# Reading a binding site: a nanobody on a bacterial acyl dehydratase

The most distinctive residue of this site is an acid: a glutamate on a β-strand of the target, with a histidine on the same strand. Around them lie a greasy strand, a basic arginine, and loops carrying a proline, two aspartates and a polar turn. The target is an acyl dehydratase from Nitrosospira, and the binder is a nanobody.

Target sequence: MPLPRDAPPARYLDDMKVGLRFAGDPRVVQEQEIIAFARQFDPQPFHIDAALASQTLFGGLIASGWHTAAMTMRLLLEAFPIGDGTIGLGGEAAWPNPVRANDAIHIEGEVSAVKPSRSHDDRGIVTVRTETKNQNGDVVQTLTANLLVFRRKSKSA

Starting nanobody: QVQLVESGGGLVQAGGTLKLSCAASGSIFPAFRMAWYRQAPGKQRELVASIFTKGYTLYADSVKGRFTISKDNAENTLYLRMNSLKPEDTAVYYCKATKIYRRKGNEYWGQGTQVTVSS

Backbone model:
Amino acid sequence: MPLPRDAPPARYLDDMKVGLRFAGDPRVVQEQEIIAFARQFDPQPFHIDAALASQTLFGGLIASGWHTAAMTMRLLLEAFPIGDGTIGLGGEAAWPNPVRANDAIHIEGEVSAVKPSRSHDDRGIVTVRTETKNQNGDVVQTLTANLLVFRRKSKSA
Amino acid sequence: QVQLVESGGGLVQAGGTLKLSCAASGSIFPAFRMAWYRQAPGKQRELVASIFTKGYTLYADSVKGRFTISKDNAENTLYLRMNSLKPEDTAVYYCKATKIYRRKGNEYWGQGTQVTVSS
């Protein structure tokens, strides 16, 4: 976890309510990061070769949608940390607009559902809707994620 | 309640400079993300620049390198310095303030100030 003094406090199920909003600081997406991720995970020409990408309908190099998802996860950890970790149970993602080299992306999110477990008193499912936006305000990813979230524990050593 | 009042718009020749101000009620700036938007006739309102609560600044591609967003927490005022103005920058410019970790409805807009750039 980076910089705990500057980070927002970790949230637990007890802190979650529908309509809770959060936002993160922007991060610049580097061309070398786009290429490196794509070579390992999504090696399509328009993600790894800027010259070939310029000849496609995209007009230039773009990040893999899965890379945008990974960067969004990092931004979520910075903006909306969850105690005991951010544990994803599934969700839906869409990529309405591409991420390009030198874009600055940030997130804006909202808790859309909180469902305490019927089987376990110490946890619940929290649904979070997140938009990832570039410097022009374009949405480059939407994410609706179902997260396993625990209640705060009072036990200490 | 937050009220935002923009000023500093006007008519300027291409290549010119203007400085917009947005005065806010109360001492709210440390807790709010601030932004400038603009809307040209017949177009949708678009983001121009943002300043985040920790001071990070973000600029739309169309204005990067020419415009500078800043704020003065002591004066509770947001600024947009616009250099090298182009006719394409002609629009009504709006100040926006948003408080994070709040319910819907914690978004405030000013009334707008007209900027006209003649060729």
């Amino acid at each position: 976890m980076p910089l705990p003094r500057d980070a927002p406090p970790a949230r637990y199920l007890d802190d979650m309510k529908v309509g809770l909003r959060f936002a993160g600081d922007p991060r610049v997406v580097q061309e070398q990061e786009i290429i490196a991720f794509a070579r390992q995970f999504d090696p399509q020409p328009f993600h790894i070769d800027a010259a070939l990408a310029s000849q496609t309908l995209f007009g230039g190099l773009i990040a893999s949608g899965w890379h945008t998802a990974a960067m969004t996860m990092r931004l979520l950890l910075e903006a909306f940390p969850i105690g005991d970790g951010t544990i994803g149970l599934g969700g839906e993602a869409a990529w309405p607009n591409p991420v390009r080299a030198n874009d600055a992306i940030h997130i804006e999110g909202e808790v859309s559902a909180v469902k305490p477990s019927r089987s376990h008193d110490d946890r619940g499912i929290v649904t979070v809707r997140t938009e990832t936006k570039n410097q022009n305000g374009d949405v480059v990813q939407t994410l609706t994620a179902n997260l396993l979230v625990f209640r705060r524990k009072s036990k200490s050593a | 309640q937050v009220q935002l009042v923009e000023s500093g718009g006007g008519l300027v020749q291409a290549g010119g400079t203007l400085k917009l101000s947005c005065a806010a009620s109360g001492s709210i700036f440390p807790a709010f993300r601030m932004a400038w938007y603009r809307q040209a006739p017949g177009k949708q309102r678009e983001l121009v620049a943002s300043i985040f609560t920790k001071g990070y600044t973000l600029y739309a591609d169309s204005v990067k390198g020419r415009f500078t967003i800043s704020k003065d927490n002591a004066e509770n005022t947001l600024y947009l310095r616009m250099n090298s103005l182009k006719p394409e920058d002609t629009a009504v410019y709006y100040c926006k303030a948003t408080k994070i970790y709040r319910r819907k409805g914690n978004e405030y807009w000013g009334q707008g100030t007209q900027v006209t750039v003649s060729s």

Residues are numbered sequentially along each chain shown, not by an antibody scheme. Nothing here was tested at the bench: the structures were computed, and each outcome was called from a structure prediction model's own scoring of the interface.

In the starting model, the binder's R33, in CDR1, formed a salt bridge with the target's E108 and hydrogen-bonded to H106. From CDR2, F52 lay against P26 and H106, Y56 and L58 also touched P26, and K54 paired with D25. In CDR3, I100 and Y101 covered F22, and K104 rested on R21. The framework residues L47, A60 and D61 met the loop at Q135 and N136. Each mutant below was built on the baseline, meaning the best design up to that point.

## CDR3 against the F22 strand

The first mutant carried one edit, N to A at position 106, late in CDR3. It was predicted to be advantageous and became the new baseline. N106 had no steady contact with the target, and neither did A106. Elsewhere, K54 gained a contact with D25 while D61 lost one with N136. These small shifts do not clearly explain the gain.

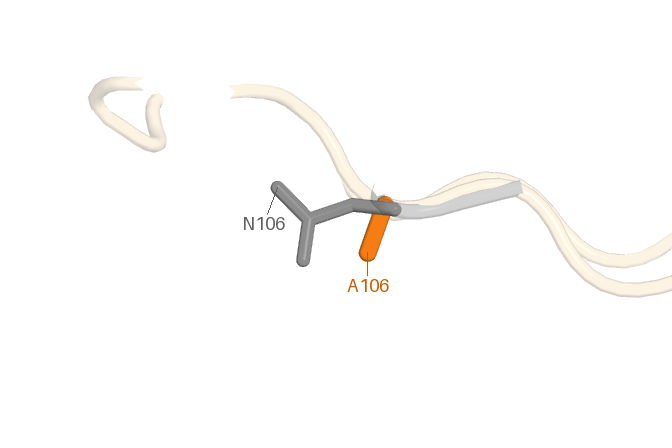
N to A at position 106, with the old side chain in gray and the new one in orange; target residues are blue in these close-ups, but none is near enough to be drawn here. Throughout, dashed lines are the polar contacts of just the one model drawn; the text counts only contacts that most of the models share.

The next edit was Y to W at position 101, in the middle of CDR3. The modelled interaction got weaker, so the baseline stood. Y101 had lain against the target's P8 and F22, its side chain hydrogen-bonding to the backbone of A23 and A79, while its own backbone paired with that of R21. The model gave W101 no reliable placement. Tryptophan is also aromatic, but it is bulkier and lacks tyrosine's hydroxyl, which may be why it suited this spot less well.

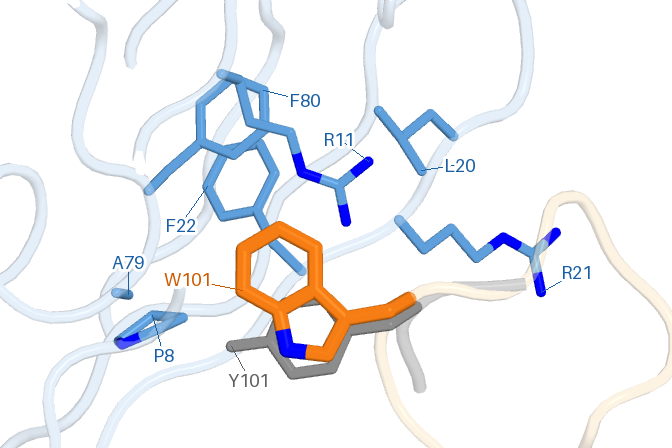
Y to W at position 101, with the target's P8, R11, L20, R21, F22, A79 and F80.

## CDR2 over the P26 loop

Three CDR2 edits came together: F to G at position 52, Y to V at position 56 and L to F at position 58. The combination was predicted to be severely damaging and was dropped. In the baseline, F52 covered P26 and H106, Y56 touched D25 and P26, and L58 reached P26, A104 and Q135. None of the replacements could be placed with confidence. Two of the edits removed an aromatic ring from around P26, a plausible source of trouble, but this mutant cannot say which edit did the harm.

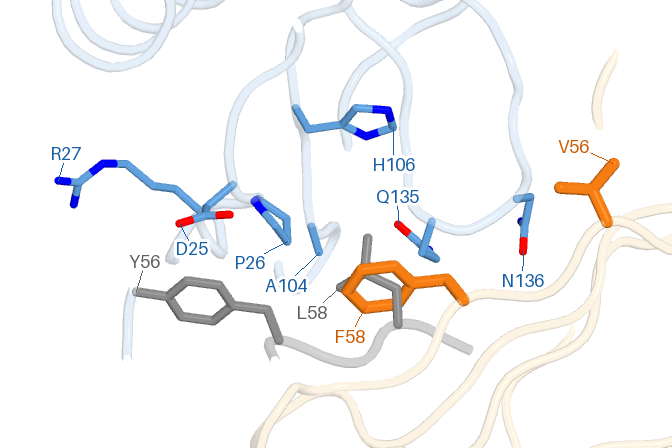
L to F at position 58 and Y to V at position 56, with the target's D25, P26, R27, A104, H106, Q135 and N136.

Another triple mutant combined K to F at position 54 and Y to I at position 56, both in CDR2, with Y to S at position 101 in CDR3. The modelled interaction became much weaker, and the baseline was kept. K54 had formed a salt bridge with D25 and leaned on D6; Y56 and Y101 held the contacts already described. The new side chains had no dependable pose. Phenylalanine has no charge to offer two aspartates, which probably hurt, though the share of each edit stayed unknown.

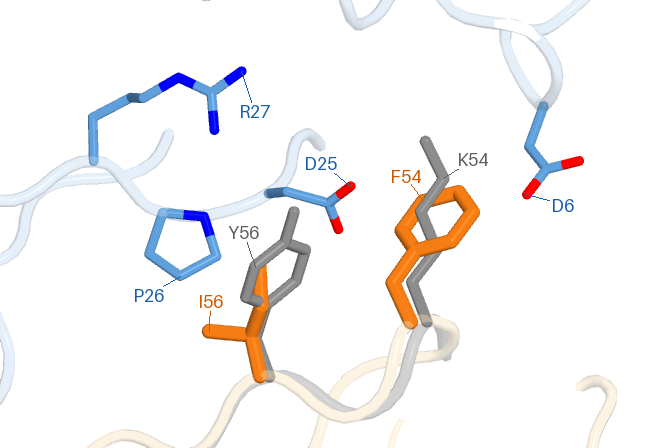
K to F at position 54 and Y to I at position 56, laid onto the earlier design's pose, with the target's D6, D25, P26 and R27.

## The end of CDR3 beside R21

Next came E to D at position 107, near the end of CDR3. This edit was predicted to be advantageous, and it joined N106A in the baseline. E107 had made no steady contact, whereas D107 formed a salt bridge with the target's R21. Nearby, the backbone of G105 now paired with that of G19, and D61 regained its contact with N136, while I100 let go of A23. The new pairing of opposite charges is the likeliest reason for the gain.

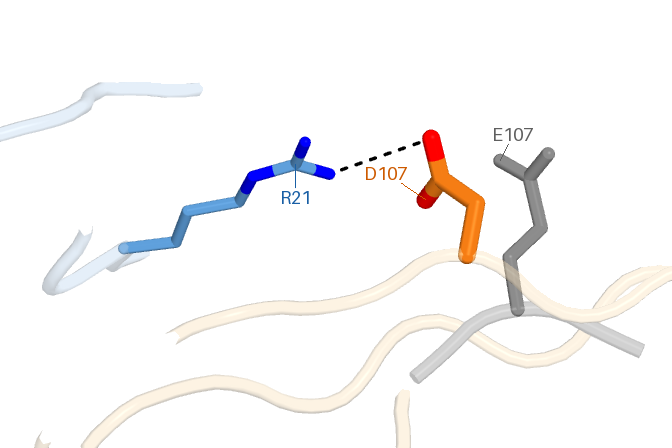
E to D at position 107, with the target's R21.

The following mutant joined Y to I at position 56 in CDR2 with two CDR3 edits, K to D at position 99 and I to V at position 100. The modelled interaction got weaker, and none of the three was carried forward. I56 still touched D25 and P26, as Y56 had. K99 had only brushed R21, and D99 made no steady contact. V100 kept hold of F22 through a backbone hydrogen bond and touched A23, but lost R21. Y101 also lost its hydrogen bonds to R21 and A79, and G105 its bond to G19. CDR3 seems to have settled differently, but the blame cannot be divided.

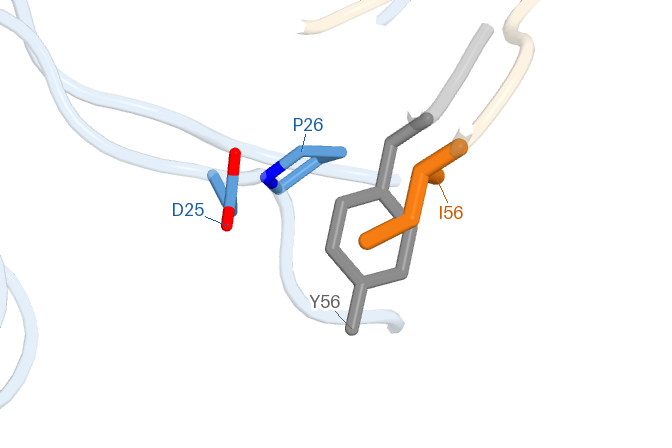
Y to I at position 56, with the target's D25 and P26.

## F52 between P26 and H106

A single edit, F to N at position 52, tested the CDR2 residue over the target's proline. It was predicted to be severely damaging, and the baseline stayed put. F52 had rested on G24, P26 and H106; N52 could not be placed reliably. Asparagine is smaller and polar, a poor substitute for a flat, greasy ring on a proline, which probably accounts for the loss.

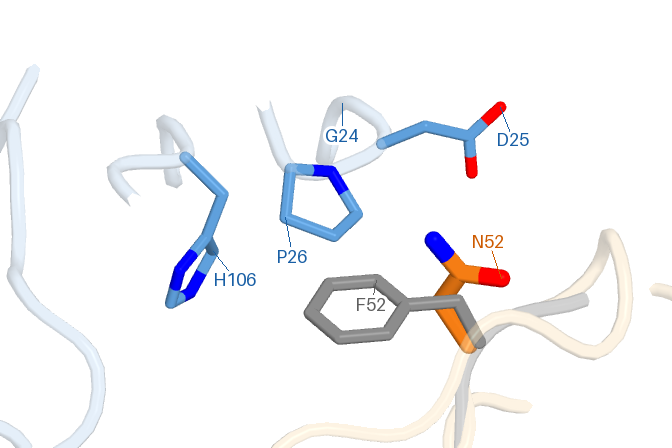
F to N at position 52, laid onto the earlier design's pose, with the target's G24, D25, P26 and H106.

## G105 along the G19 strand

The next mutant changed G to S at position 105, in CDR3. The modelled interaction weakened sharply, and the edit was discarded. G105 had paired backbone to backbone with the target's G19, and S105 made no steady contact. L47 also lost N136, and I100 lost R21. Serine is small, so the result suggests there was little room here for any side chain.

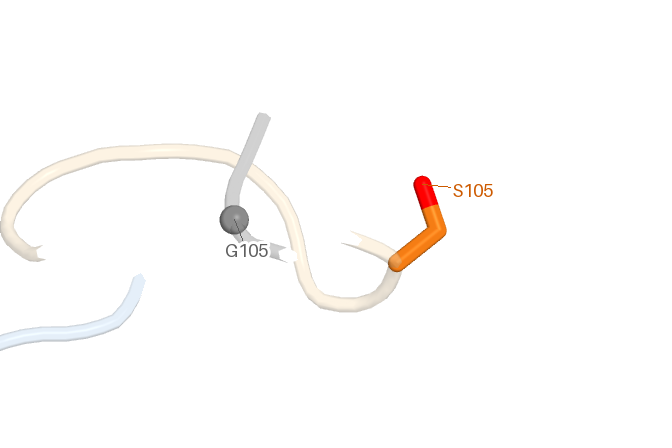
G to S at position 105, with the old binder laid onto the new pose and no target residue close enough to be drawn.

The same position then took a longer side chain, G to Q at position 105. This too was predicted to be severely damaging, leaving the baseline as it was. The backbone pairing with G19 was again the contact at stake, and Q105 had no trustworthy pose. Glutamine is polar like serine but much larger, which fits the same inference about crowding.

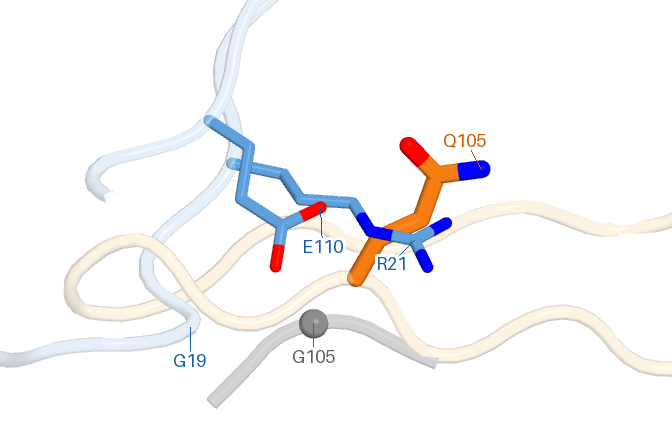
G to Q at position 105, laid onto the earlier design's pose, with the target's G19, R21 and E110.

## T98 between R21 and E108

A further triple mutant carried Y to A at position 59, at the end of CDR2, with T to K at position 98 and A to V at position 106 in CDR3. The modelled interaction got weaker, so nothing was kept. T98 had only grazed R21. K98 gained a salt bridge with E108, but it also sat close to R21 and K133, both positively charged like itself. Positions 59 and 106 had slight contacts before and after. I100 lost R21, and G105 lost its bond to G19. Repulsion between like charges may have offset the new salt bridge, though three edits were in play.

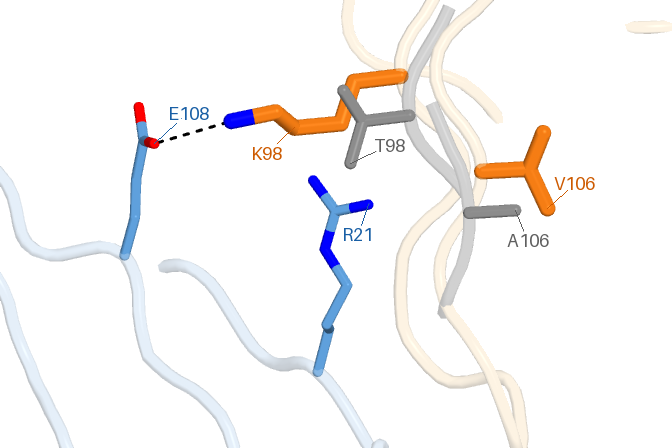
T to K at position 98 and A to V at position 106, with the target's R21 and E108.

T to I at position 98 was then tried alone. It was predicted to be damaging, and the threonine stayed. Both T98 and I98 touched R21 only lightly, and no other contact changed. The contacts do not explain this result.

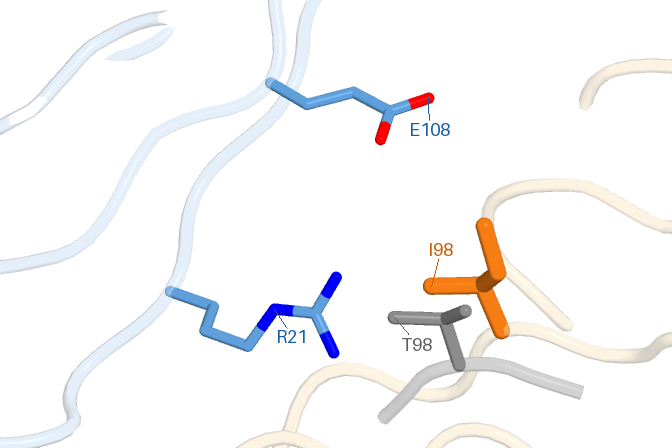
T to I at position 98, with the target's R21 and E108.

The next mutant put R to E at position 33 in CDR1 together with T to R at position 98 and K to G at position 104 in CDR3. The modelled interaction became much weaker, and all three edits were rejected. R33 had bridged to E108 and hydrogen-bonded to H106; E33 instead set one acid beside another. R98 did form a salt bridge with E108, and F32 picked up A23 and G24, but D61 lost N136 and G105 lost G19. K104 had made only a light contact with G19, which G104 did not keep. The clash of like charges at E108 is a reasonable suspect, not a proven one.

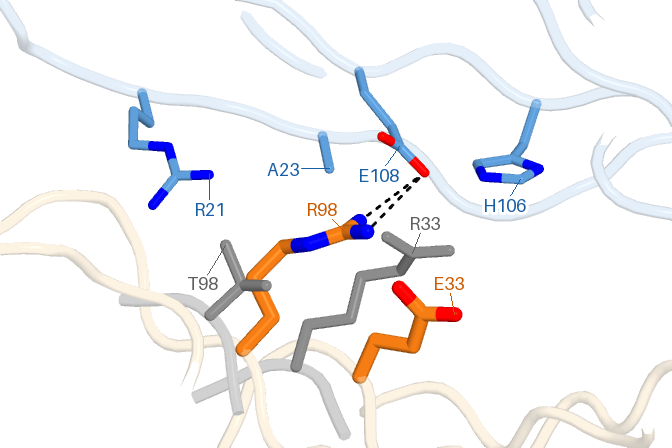
R to E at position 33 and T to R at position 98, with the target's R21, A23, H106 and E108.

## CDR2 facing D6, D25 and P26

K to N at position 54 tested the CDR2 lysine by itself. The edit was predicted to be severely damaging, and the baseline held. K54 had leaned on D6 and bridged to D25, while N54 could not be placed with confidence. Asparagine is shorter and carries no charge, so it cannot replace a salt bridge to an aspartate.

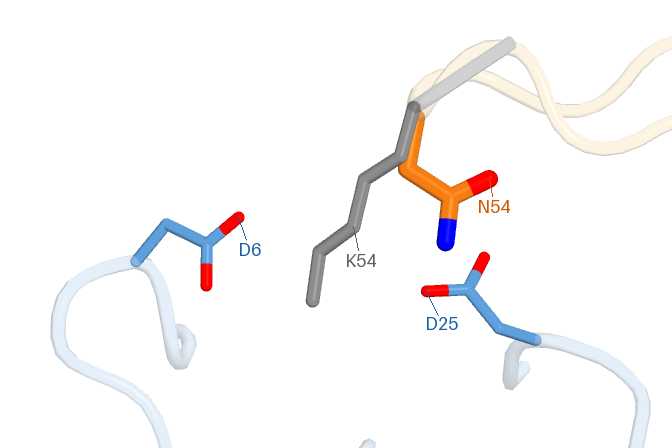
K to N at position 54, laid onto the earlier design's pose, with the target's D6 and D25.

F to M at position 52 kept a greasy side chain over the proline but removed the ring. The modelled interaction again fell away sharply, and F52 remained. It had covered G24, P26 and H106; M52 was given no secure position. Since methionine is hydrophobic too, the aromatic ring itself seems to matter here.

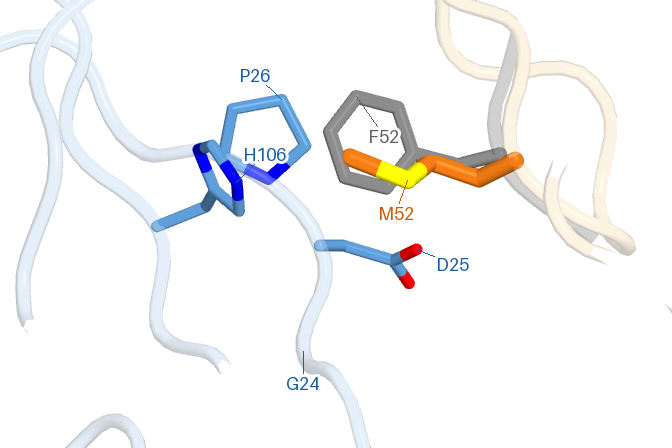
F to M at position 52, laid onto the earlier design's pose, with the target's G24, D25, P26 and H106.

## CDR3 and its neighbors around F22

Y to G at position 101 stripped the CDR3 tyrosine to bare backbone. It was predicted to be damaging, and the edit was not kept. G101 still paired with the backbone of R21, but the contacts with P8 and F22 were gone, as were the side chain's hydrogen bonds to A23 and A79 and a backbone hydrogen bond to R11. I100 also lost R21, and G105 lost G19. Losing the whole aromatic side chain is the simplest explanation.

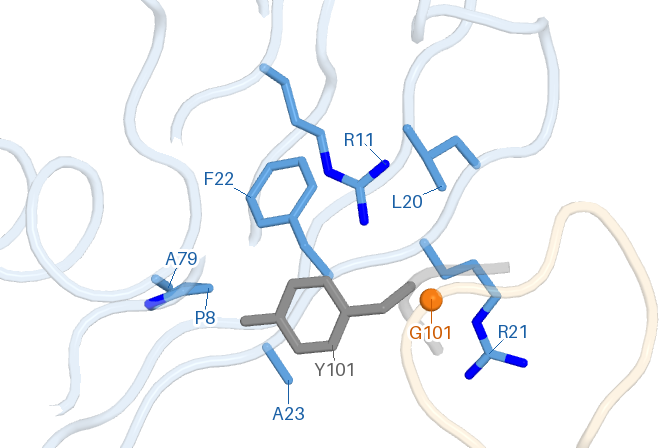
Y to G at position 101, with the target's P8, R11, L20, R21, F22, A23 and A79.

The next mutant combined Y to A at position 56 in CDR2 with R to I at position 102 and R to K at position 103 in CDR3. It was predicted to be advantageous, and all three edits entered the baseline. A56 kept only a faint touch on D25 and P26, where Y56 had made firmer contact. Positions 102 and 103 stayed at the margin of the L20 strand, with slightly fewer neighbors than before. The contacts do not account for the gain, and no single edit can claim it.

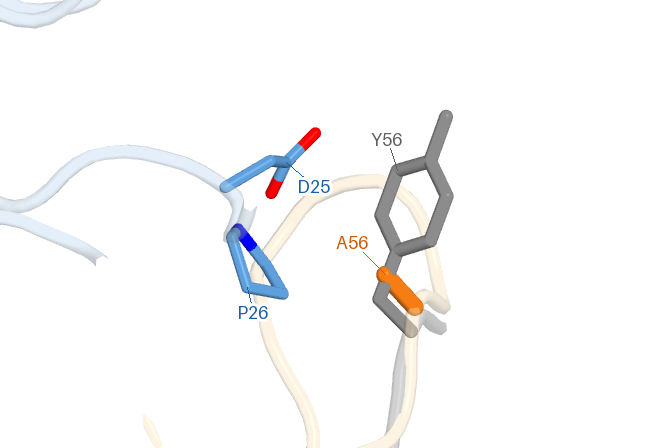
Y to A at position 56, with the target's D25 and P26.

F to H at position 32 in CDR1, A to I at position 56 in CDR2 and K to D at position 99 in CDR3 were then combined. The modelled interaction became much weaker, and the baseline was unchanged. I56 did regain contact with D25 and P26, L58 swapped Q135 for A104, and I100 gained A23. Against that, F52 lost G24 and Y101 lost its backbone hydrogen bond to R11. Neither H32 nor D99 made a steady contact. D99 swapped a positive charge for a negative one, but the contacts do not single out a culprit.

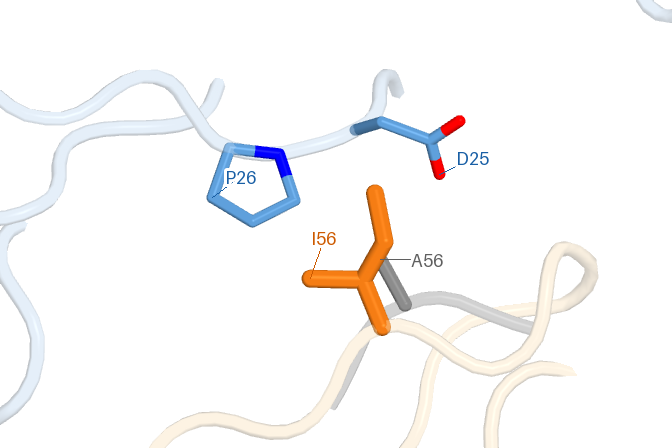
A to I at position 56, with the target's D25 and P26.

Another mutant brought A to I at position 56 together with I to V at position 100 and I to P at position 102. It was predicted to be severely damaging and was set aside. I100 had covered R21 and F22, while A56 and I102 had made only light contacts. None of the new residues had a dependable pose. Proline stiffens a backbone, which may have disturbed CDR3, but the three effects cannot be separated.

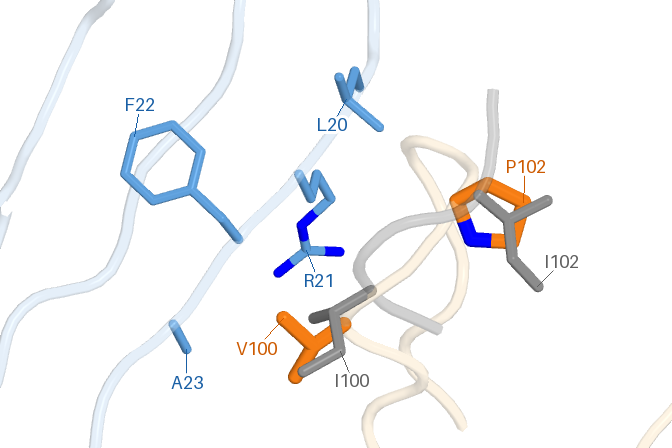
I to V at position 100 and I to P at position 102, with the target's L20, R21, F22 and A23.

## The whole interface

The best design was therefore the baseline carrying N106A, E107D, Y56A, R102I and R103K. Its modelled interaction was much stronger than that of the starting nanobody, and its predicted interface was a confident one.

Final nanobody: QVQLVESGGGLVQAGGTLKLSCAASGSIFPAFRMAWYRQAPGKQRELVASIFTKGATLYADSVKGRFTISKDNAENTLYLRMNSLKPEDTAVYYCKATKIYIKKGADYWGQGTQVTVSS

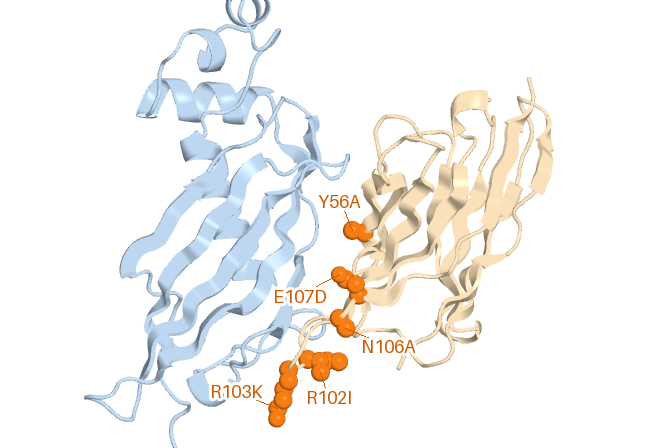
The whole final complex, with the target in pale blue, the binder in pale orange and the side chains that differ from the start as orange spheres.

What did this target want from a binder? The predictions favored an aromatic ring at position 52, lying over P26 and H106: asparagine and methionine each failed there alone. They favored a lysine at position 54, facing the acids D6 and D25. At position 101 they favored tyrosine, which joins an aromatic face for F22 to a side chain that hydrogen-bonds to the target's backbone; neither tryptophan nor glycine replaced it. Position 105 called for glycine, close against G19, and position 107 for aspartate, paired with R21.

Other lessons are softer. An arginine at position 33 suits E108 and H106, but its replacement was tried only alongside other edits. The same caution covers I100, which lies on R21 and F22. Threonine at position 98 was preferred to isoleucine for reasons the contacts do not show, and the lysine and arginine tried there reached E108 only within losing combinations. Position 56 did not need its tyrosine in the winning combination, even though that ring touched the target. L47 and D61, which meet the polar turn at Q135 and N136, were never edited, so their importance is only inferred from the model.

The predictions advise against putting a side chain at position 105, removing the ring at position 52 or the charge at position 54. They also give reason to be wary of an acid facing E108. Finally, more contact did not always mean a better prediction: new salt bridges and regained greasy contacts both appeared in mutants that lost.